Engineer: A histidine sits on a helix of our target, a ROK family protein from Staphylococcaceae, beside a run of glutamates. The binder is a nanobody, and numbering is sequential along each chain.

Target: MQYFVADFFNPNTQLSIIDGQGEIIDQQTVRIEPTQYVNQLAEYIIELSHENHLYHDDIKAIGLNITDIESINYTDSEQLKADLESKFGFSAIVDKDHDTLVKSLVE

Starting binder: EVQLQESGGGLVQAGGSLRLSCAASGRTDSIVAMGWFRQAPGKEREFVAEIFFRSGNKYYADSVKGRFTISRDNAKNTVYLQMNSLKPEDTAVYYCAAYVIGDTTKIYWGQGTQVTVSS

Backbone model:
Amino acid sequence: MQYFVADFFNPNTQLSIIDGQGEIIDQQTVRIEPTQYVNQLAEYIIELSHENHLYHDDIKAIGLNITDIESINYTDSEQLKADLESKFGFSAIVDKDHDTLVKSLVE
Amino acid sequence: EVQLQESGGGLVQAGGSLRLSCAASGRTDSIVAMGWFRQAPGKEREFVAEIFFRSGNKYYADSVKGRFTISRDNAKNTVYLQMNSLKPEDTAVYYCAAYVIGDTTKIYWGQGTQVTVSS
Repeated sequence: MQYFVADFFNPNTQLSIIDGQGEIIDQQTVRIEPTQYVNQLAEYIIELSHENHLYHDDIKAIGLNITDIESINYTDSEQLKADLESKFGFSAIVDKDHDTLVKSLVE
Repeated sequence: EVQLQESGGGLVQAGGSLRLSCAASGRTDSIVAMGWFRQAPGKEREFVAEIFFRSGNKYYADSVKGRFTISRDNAKNTVYLQMNSLKPEDTAVYYCAAYVIGDTTKIYWGQGTQVTVSS
């Protein structure tokens, strides 16, 4: 039972795989084009997951920690959440605080 | 929709080599990775090799590292699996897979190509 967390610190995104206790399994920092953020995020998440032998059924949810969604060409956080859920086929949470986000994912 | 066509399978003696090809057609502009899985009789399908298109990074199962090489034709959505130092344990149907990110994330499979390694 694994989760993804993406922490957006413009222009970088820190991607983490965490377990059900919130412990980091693997982590990497990438730079994602703002106009293609959701698509490129998905590309990097697929690659990081496969590097760790995790496939779609092994992932429960993704959290995106982002303060300013306009920096990735969104104006509606519910639409961003919906786009993430549609892209991945599993639950997504969008929040502005890493610790709150992690608690929401694993609980 | 994406269609995948494998080729290059066959019968080869242990220690020999084969090169598999997988050509993707259809709506290929959203393919982010392609790779190979294999399934031996009575066993589950297992990962063999994968290449990611943006990064160029390649990943291999431990059982094939150093013997198999995945590559991509940069101008096409075609990937190759060069299989060297083949062992009877490599005998399986080899399936091409493509990971596509469109409106949703999907995996597409080819029909498979048989590789048989005789001792």

Analyst: That is the target's H50, near E43, E47 and E51. The binder's CDR2 lies along this helix, while CDR3 reaches target S86 and K87. Every structure and outcome here is computed, with no experimental confirmation.

Engineer: Binder R54, in CDR2, touches target Q40 and forms a salt bridge with E43. Tell me whether R54L affects binding.

Analyst: It seems to: predicted binding weakens. The mutant has no reliable modelled placement, so its contacts can't explain why. We keep the parent, our best design so far.

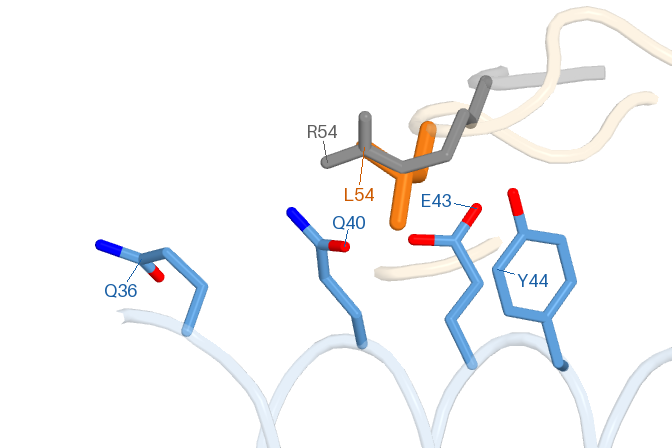
R54L near target Q40, E43 and Y44, with the old side chain gray, the new one orange and target residues blue. Throughout, dashed lines are the polar contacts of just the one model drawn; the description keeps to bonds found in a majority of the models.

Engineer: T105, in CDR3, hydrogen-bonds to the backbone of target K87. Would T105V help or hurt?

Analyst: Help greatly, the predictions say. Valine keeps the backbone-to-backbone bond and settles against target I46 and K87. Trading a hydroxyl for a methyl probably suits that nonpolar patch. This mutant becomes the parent.

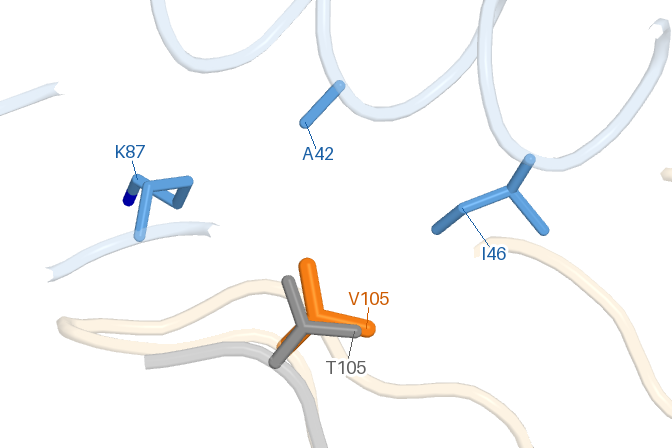
T105V near target A42, I46 and K87.

Engineer: F52 rests on target I46, E47 and H50, Y99 touches H50, and G102 bonds through its backbone to K87. Tighter or looser after F52Y/Y99M/G102R?

Analyst: Much looser, as modelled. Y52 keeps only E47, M99 shifts to I46, and binder V105 loses K87. That disruption may explain it, though no single swap can be blamed.

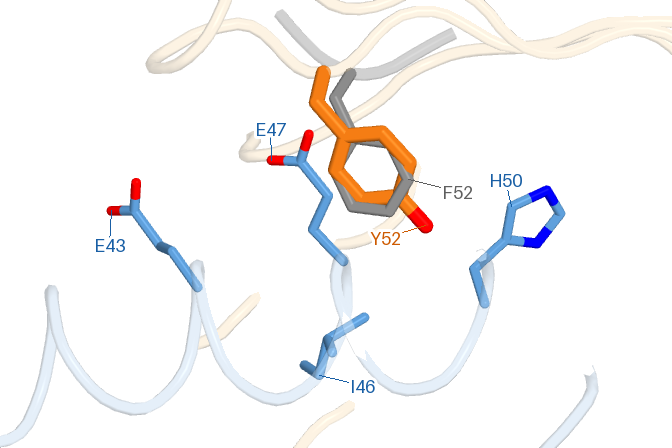
F52Y near target I46, E47 and H50.

Engineer: V32, in CDR1, and R54 both contact target E43, while G102 bonds to K87. Would V32K/R54Y/G102V lose grip?

Analyst: Yes, its predicted grip loosens sharply. The modelled complex is too uncertain to reveal a cause.

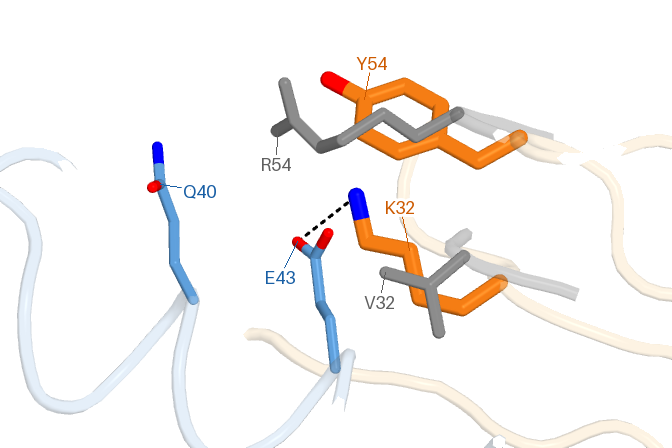
R54Y and V32K near target Q40 and E43.

Engineer: Y99 leans on target H50, while V100 and K106 make no lasting contact. How does Y99W/V100S/K106T rank against the parent?

Analyst: Above it in predicted binding. W99 hydrogen-bonds to H50 and reaches target Y55, as does binder F37. Binder I101 gains a backbone bond to K87 but sheds some helix contacts. The larger ring may help, though its effect isn't isolated. All three swaps carry forward.

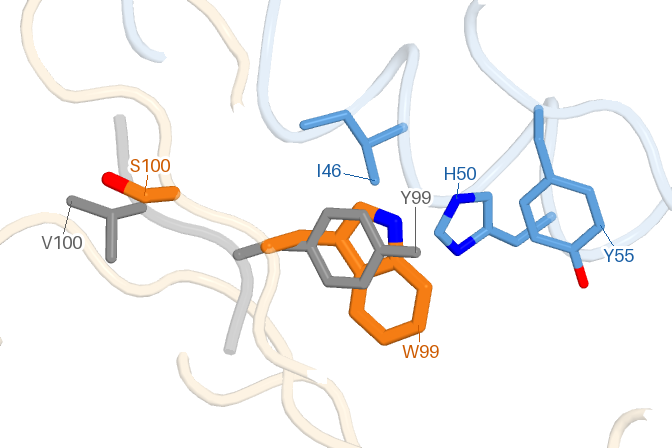
Y99W and V100S near target I46, H50 and Y55.

Engineer: W99 contacts target H50 and Y55, D103 grazes S86 and K87, and V105 holds I46 and K87. Does W99L/D103E/V105W affect binding?

Analyst: It seems to: predicted binding weakens greatly. L99 touches I46 and H50, and E103 remains peripheral. W105 reaches target H56, F88 and F90, but its bond to K87 goes, as does binder T104's to S86. Perhaps the bulk displaces the loop.

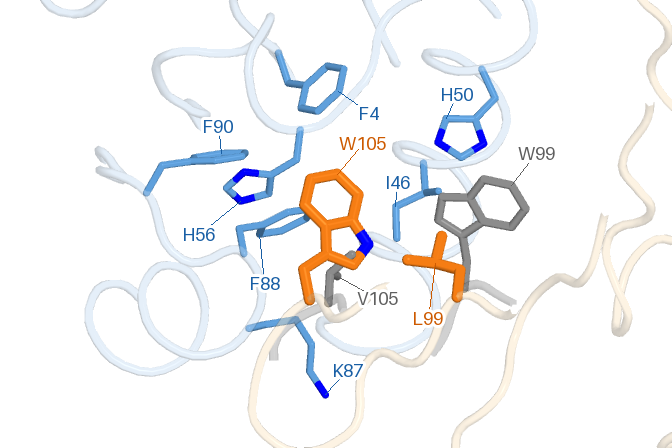
V105W and W99L near target I46, H50, K87 and F88.

Engineer: V32 and R54 meet target E43, and binder E50 hydrogen-bonds to target H50. Would V32Y/E50S/R54H help or hurt?

Analyst: Neither, really, by prediction. Y32 still touches E43, H54 hydrogen-bonds to it, and S50 bonds to H50. Neutral polar groups may substitute adequately here. The parent stays.

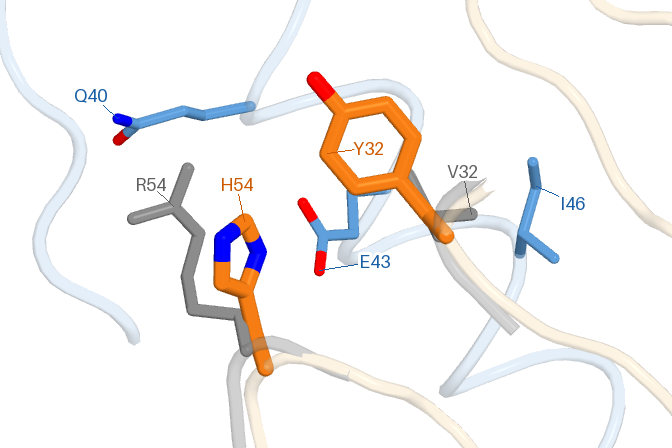
R54H and V32Y near target Q40, E43 and I46.

Engineer: F52 covers target I46, E47 and H50, R54 pairs with E43, and D103 skims S86 and K87. Tighter or looser with F52H/R54A/D103Y?

Analyst: Predicted looser. H52 loses H50, A54 hardly reaches E43, and Y103 adds little. Reduced coverage of the helix is a plausible cause.

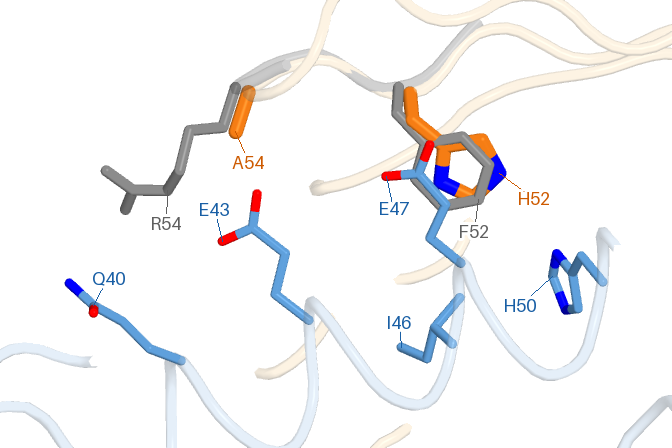
F52H and R54A near target E43, E47 and H50.

Engineer: Binder N57 hydrogen-bonds to target E47. Would N57D lose grip?

Analyst: No, its predicted grip holds. Aspartate puts like charges together, but new contacts elsewhere, including binder R54 with target Y44, may compensate. We keep N57.

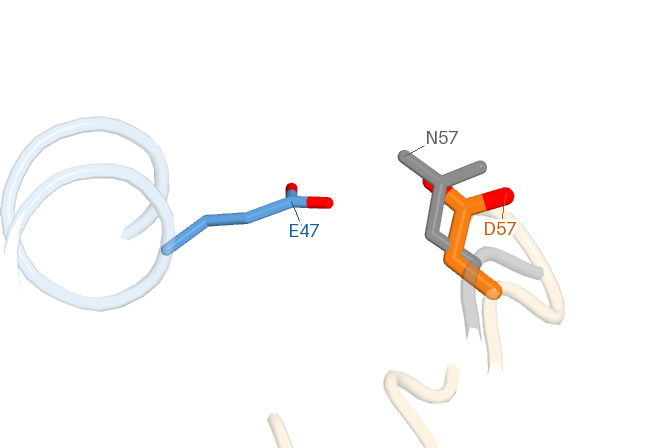
N57D beside target E47.

Engineer: D103 only brushes the target, while T104 hydrogen-bonds to the backbone of target S86. Where does D103T/T104F rank?

Analyst: Below the parent in predicted binding. Both new residues make only glancing contact. Phenylalanine has no hydroxyl to offer S86, which may be the cost, though the swaps aren't separated.

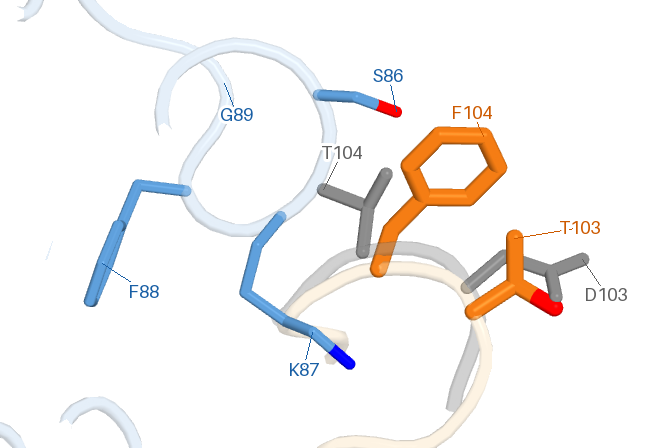
T104F and D103T near target S86, K87 and F88.

Engineer: Back to R54 and its salt bridge with target E43. Tell me whether R54P affects binding.

Analyst: It doesn't appear to, in the predictions. Proline rests against E43, and binder I101 regains contact there. The bridge seems dispensable in this case, perhaps because proline steadies the loop. The parent stands.

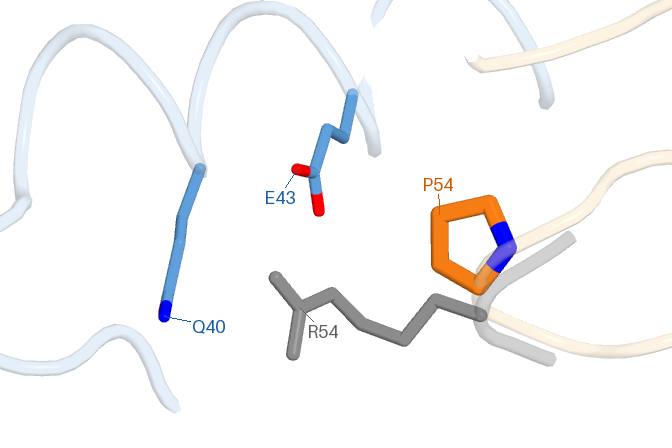
R54P near target Q40 and E43.

Engineer: With R54 still paired to target E43, would R54L help or hurt this parent?

Analyst: It's predicted to hurt badly. Leucine touches target Q40, E43 and Y44 and makes a backbone bond to E43, while binder F37 loses target Y55. The bridge goes, but proline lost it too, so the contacts don't fully explain this.

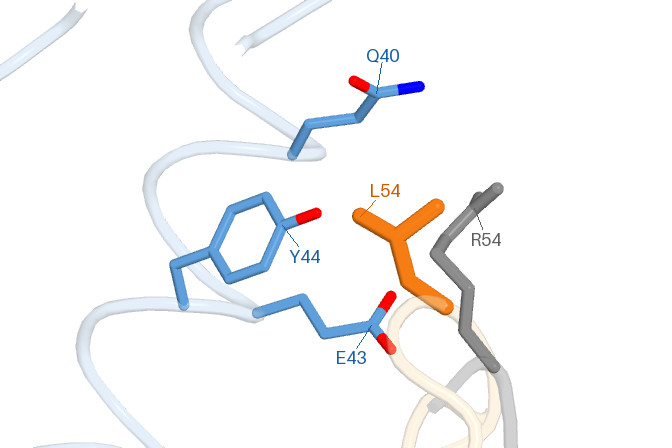
R54L near target Q40, E43 and Y44.

Engineer: F52 lies against target I46, E47 and H50, and Y59 hydrogen-bonds to E47 and E51. Tighter or looser after F52R/Y59K?

Analyst: Neither, as modelled. R52 forms salt bridges with E47 and E51, while K59 bonds to target Y55 and the H50 backbone. Those gains probably offset lost packing and binder N57's lost bond. Neither swap is kept.

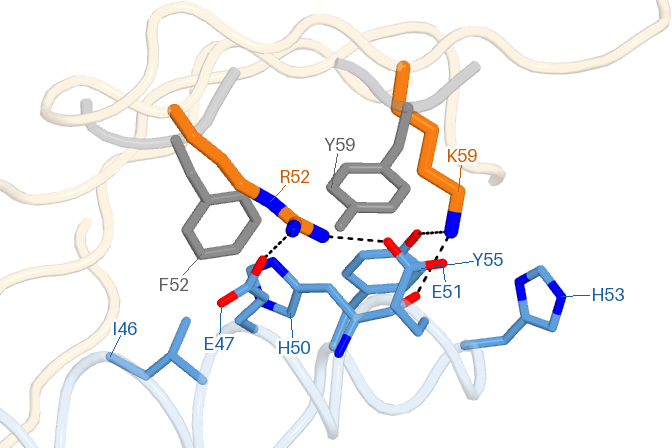
F52R and Y59K near target E47, H50, E51 and Y55.

Engineer: Binder E50 and F52 both touch target H50, and R54 pairs with E43. Would E50G/F52I/R54Y lose grip?

Analyst: No, predicted grip stays about the same. G50 all but leaves H50, but binder I52, F47 and Y59 touch it, perhaps compensating. Y54 lies along target E43 and Y44 and bonds to E47. The parent remains.

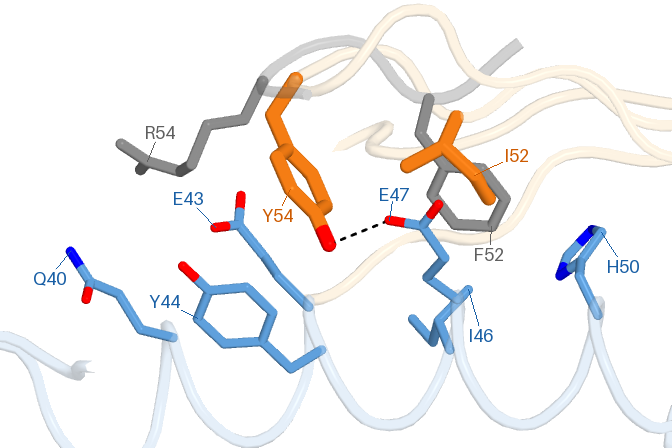
F52I and R54Y near target E43, Y44, E47 and H50.

Engineer: I101 touches target N39 and bonds through its backbone to K87. How does I101A rank?

Analyst: Lower in predicted binding. The backbone bond survives, but the N39 contact goes, and binder R54 no longer nestles against E43. Isoleucine's bulk probably helps seat the loop.

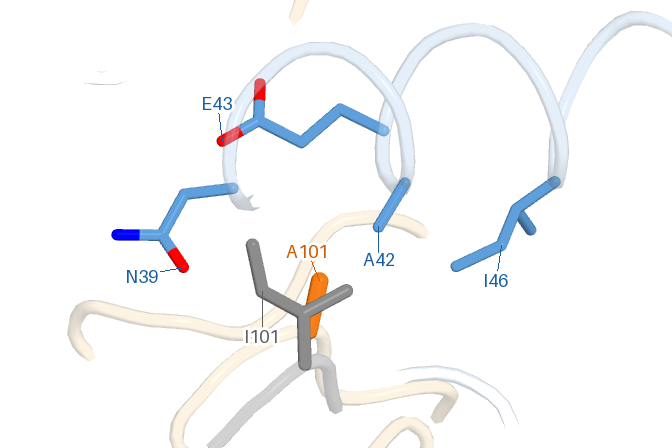
I101A near target N39, A42, E43 and I46.

Engineer: Does R54Y alone, replacing the arginine paired with target E43, affect binding?

Analyst: It seems to: predicted binding weakens markedly. Tyrosine touches E43 without a salt bridge, and lacks the E47 bond it made alongside E50G/F52I. Its fit apparently depends on its neighbours.

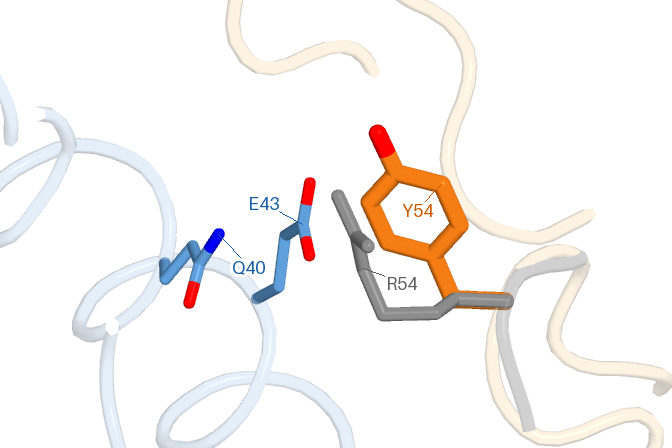
R54Y near target Q40 and E43.

Engineer: G102 makes a backbone bond to target K87. Would G102A help or hurt?

Analyst: Help, by prediction. Alanine scarcely touches K87, and binder D103 takes over the backbone bond. A small methyl may favor a useful loop shape. This is the new parent.

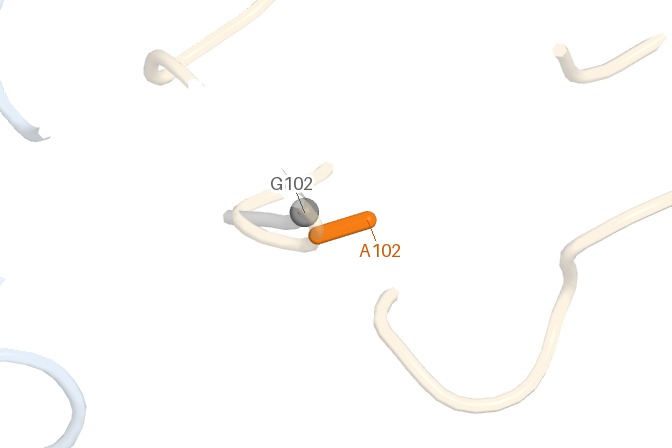
G102A, with no target residue close enough to be drawn.

Engineer: Binder S55 hydrogen-bonds to target E47, and W99 rests on target H50 and Y55. Tighter or looser after S55R/W99L?

Analyst: Predicted tighter. R55 forms a salt bridge with E47, bonds to target Q28 and lies against Y44. Binder R54 gains Q40 and Y44, while L99 only grazes I46 and H50. Arginine's reach and charge plausibly suit this acidic face, though the swap isn't isolated. Both carry forward.

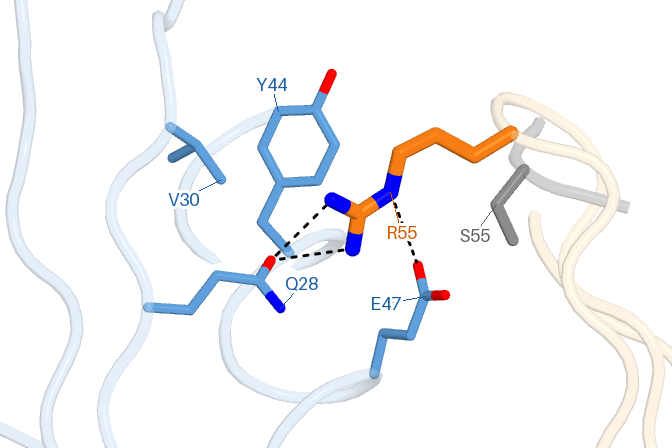
S55R near target Q28, V30, Y44 and E47.

Engineer: Which design comes out best overall?

Analyst: That mutant, S55R/Y99L/V100S/G102A/T105V/K106T relative to the start. Its predicted binding is far stronger, and its interface is confidently modelled.

Final binder: EVQLQESGGGLVQAGGSLRLSCAASGRTDSIVAMGWFRQAPGKEREFVAEIFFRRGNKYYADSVKGRFTISRDNAKNTVYLQMNSLKPEDTAVYYCAALSIADTVTIYWGQGTQVTVSS

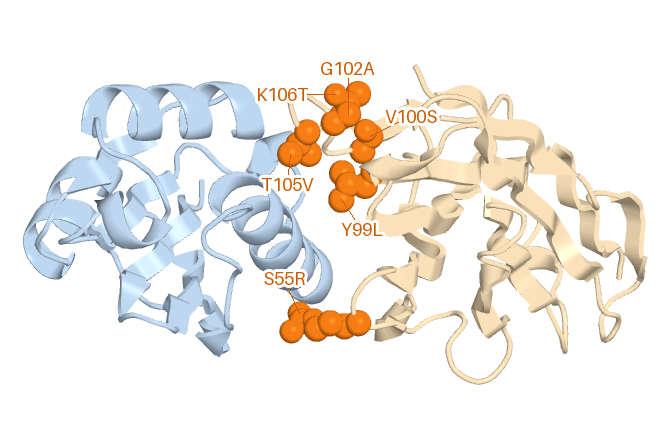
The whole final complex, with the target pale blue, the binder pale orange and side chains that differ from the start as orange spheres.

Engineer: So what does this target want from a binder?

Analyst: The predictions favor a CDR2 that meets the acidic helix with positive charges and hydrogen-bond donors: binder R54 at target E43, and R55, N57 and Y59 around E47. Binder E50 and F52 cover target H50, though both can change in some combinations.

In CDR3, they favor backbone bonds to target K87, supported by a bulky nonpolar residue at 101, alanine at 102, a hydroxyl at 104 for target S86, and compact valine at 105 against I46 and K87.

They disfavor lone leucine or tyrosine swaps at 54, trimming 101 to alanine, and combinations that put large side chains at 102, 104 or 105.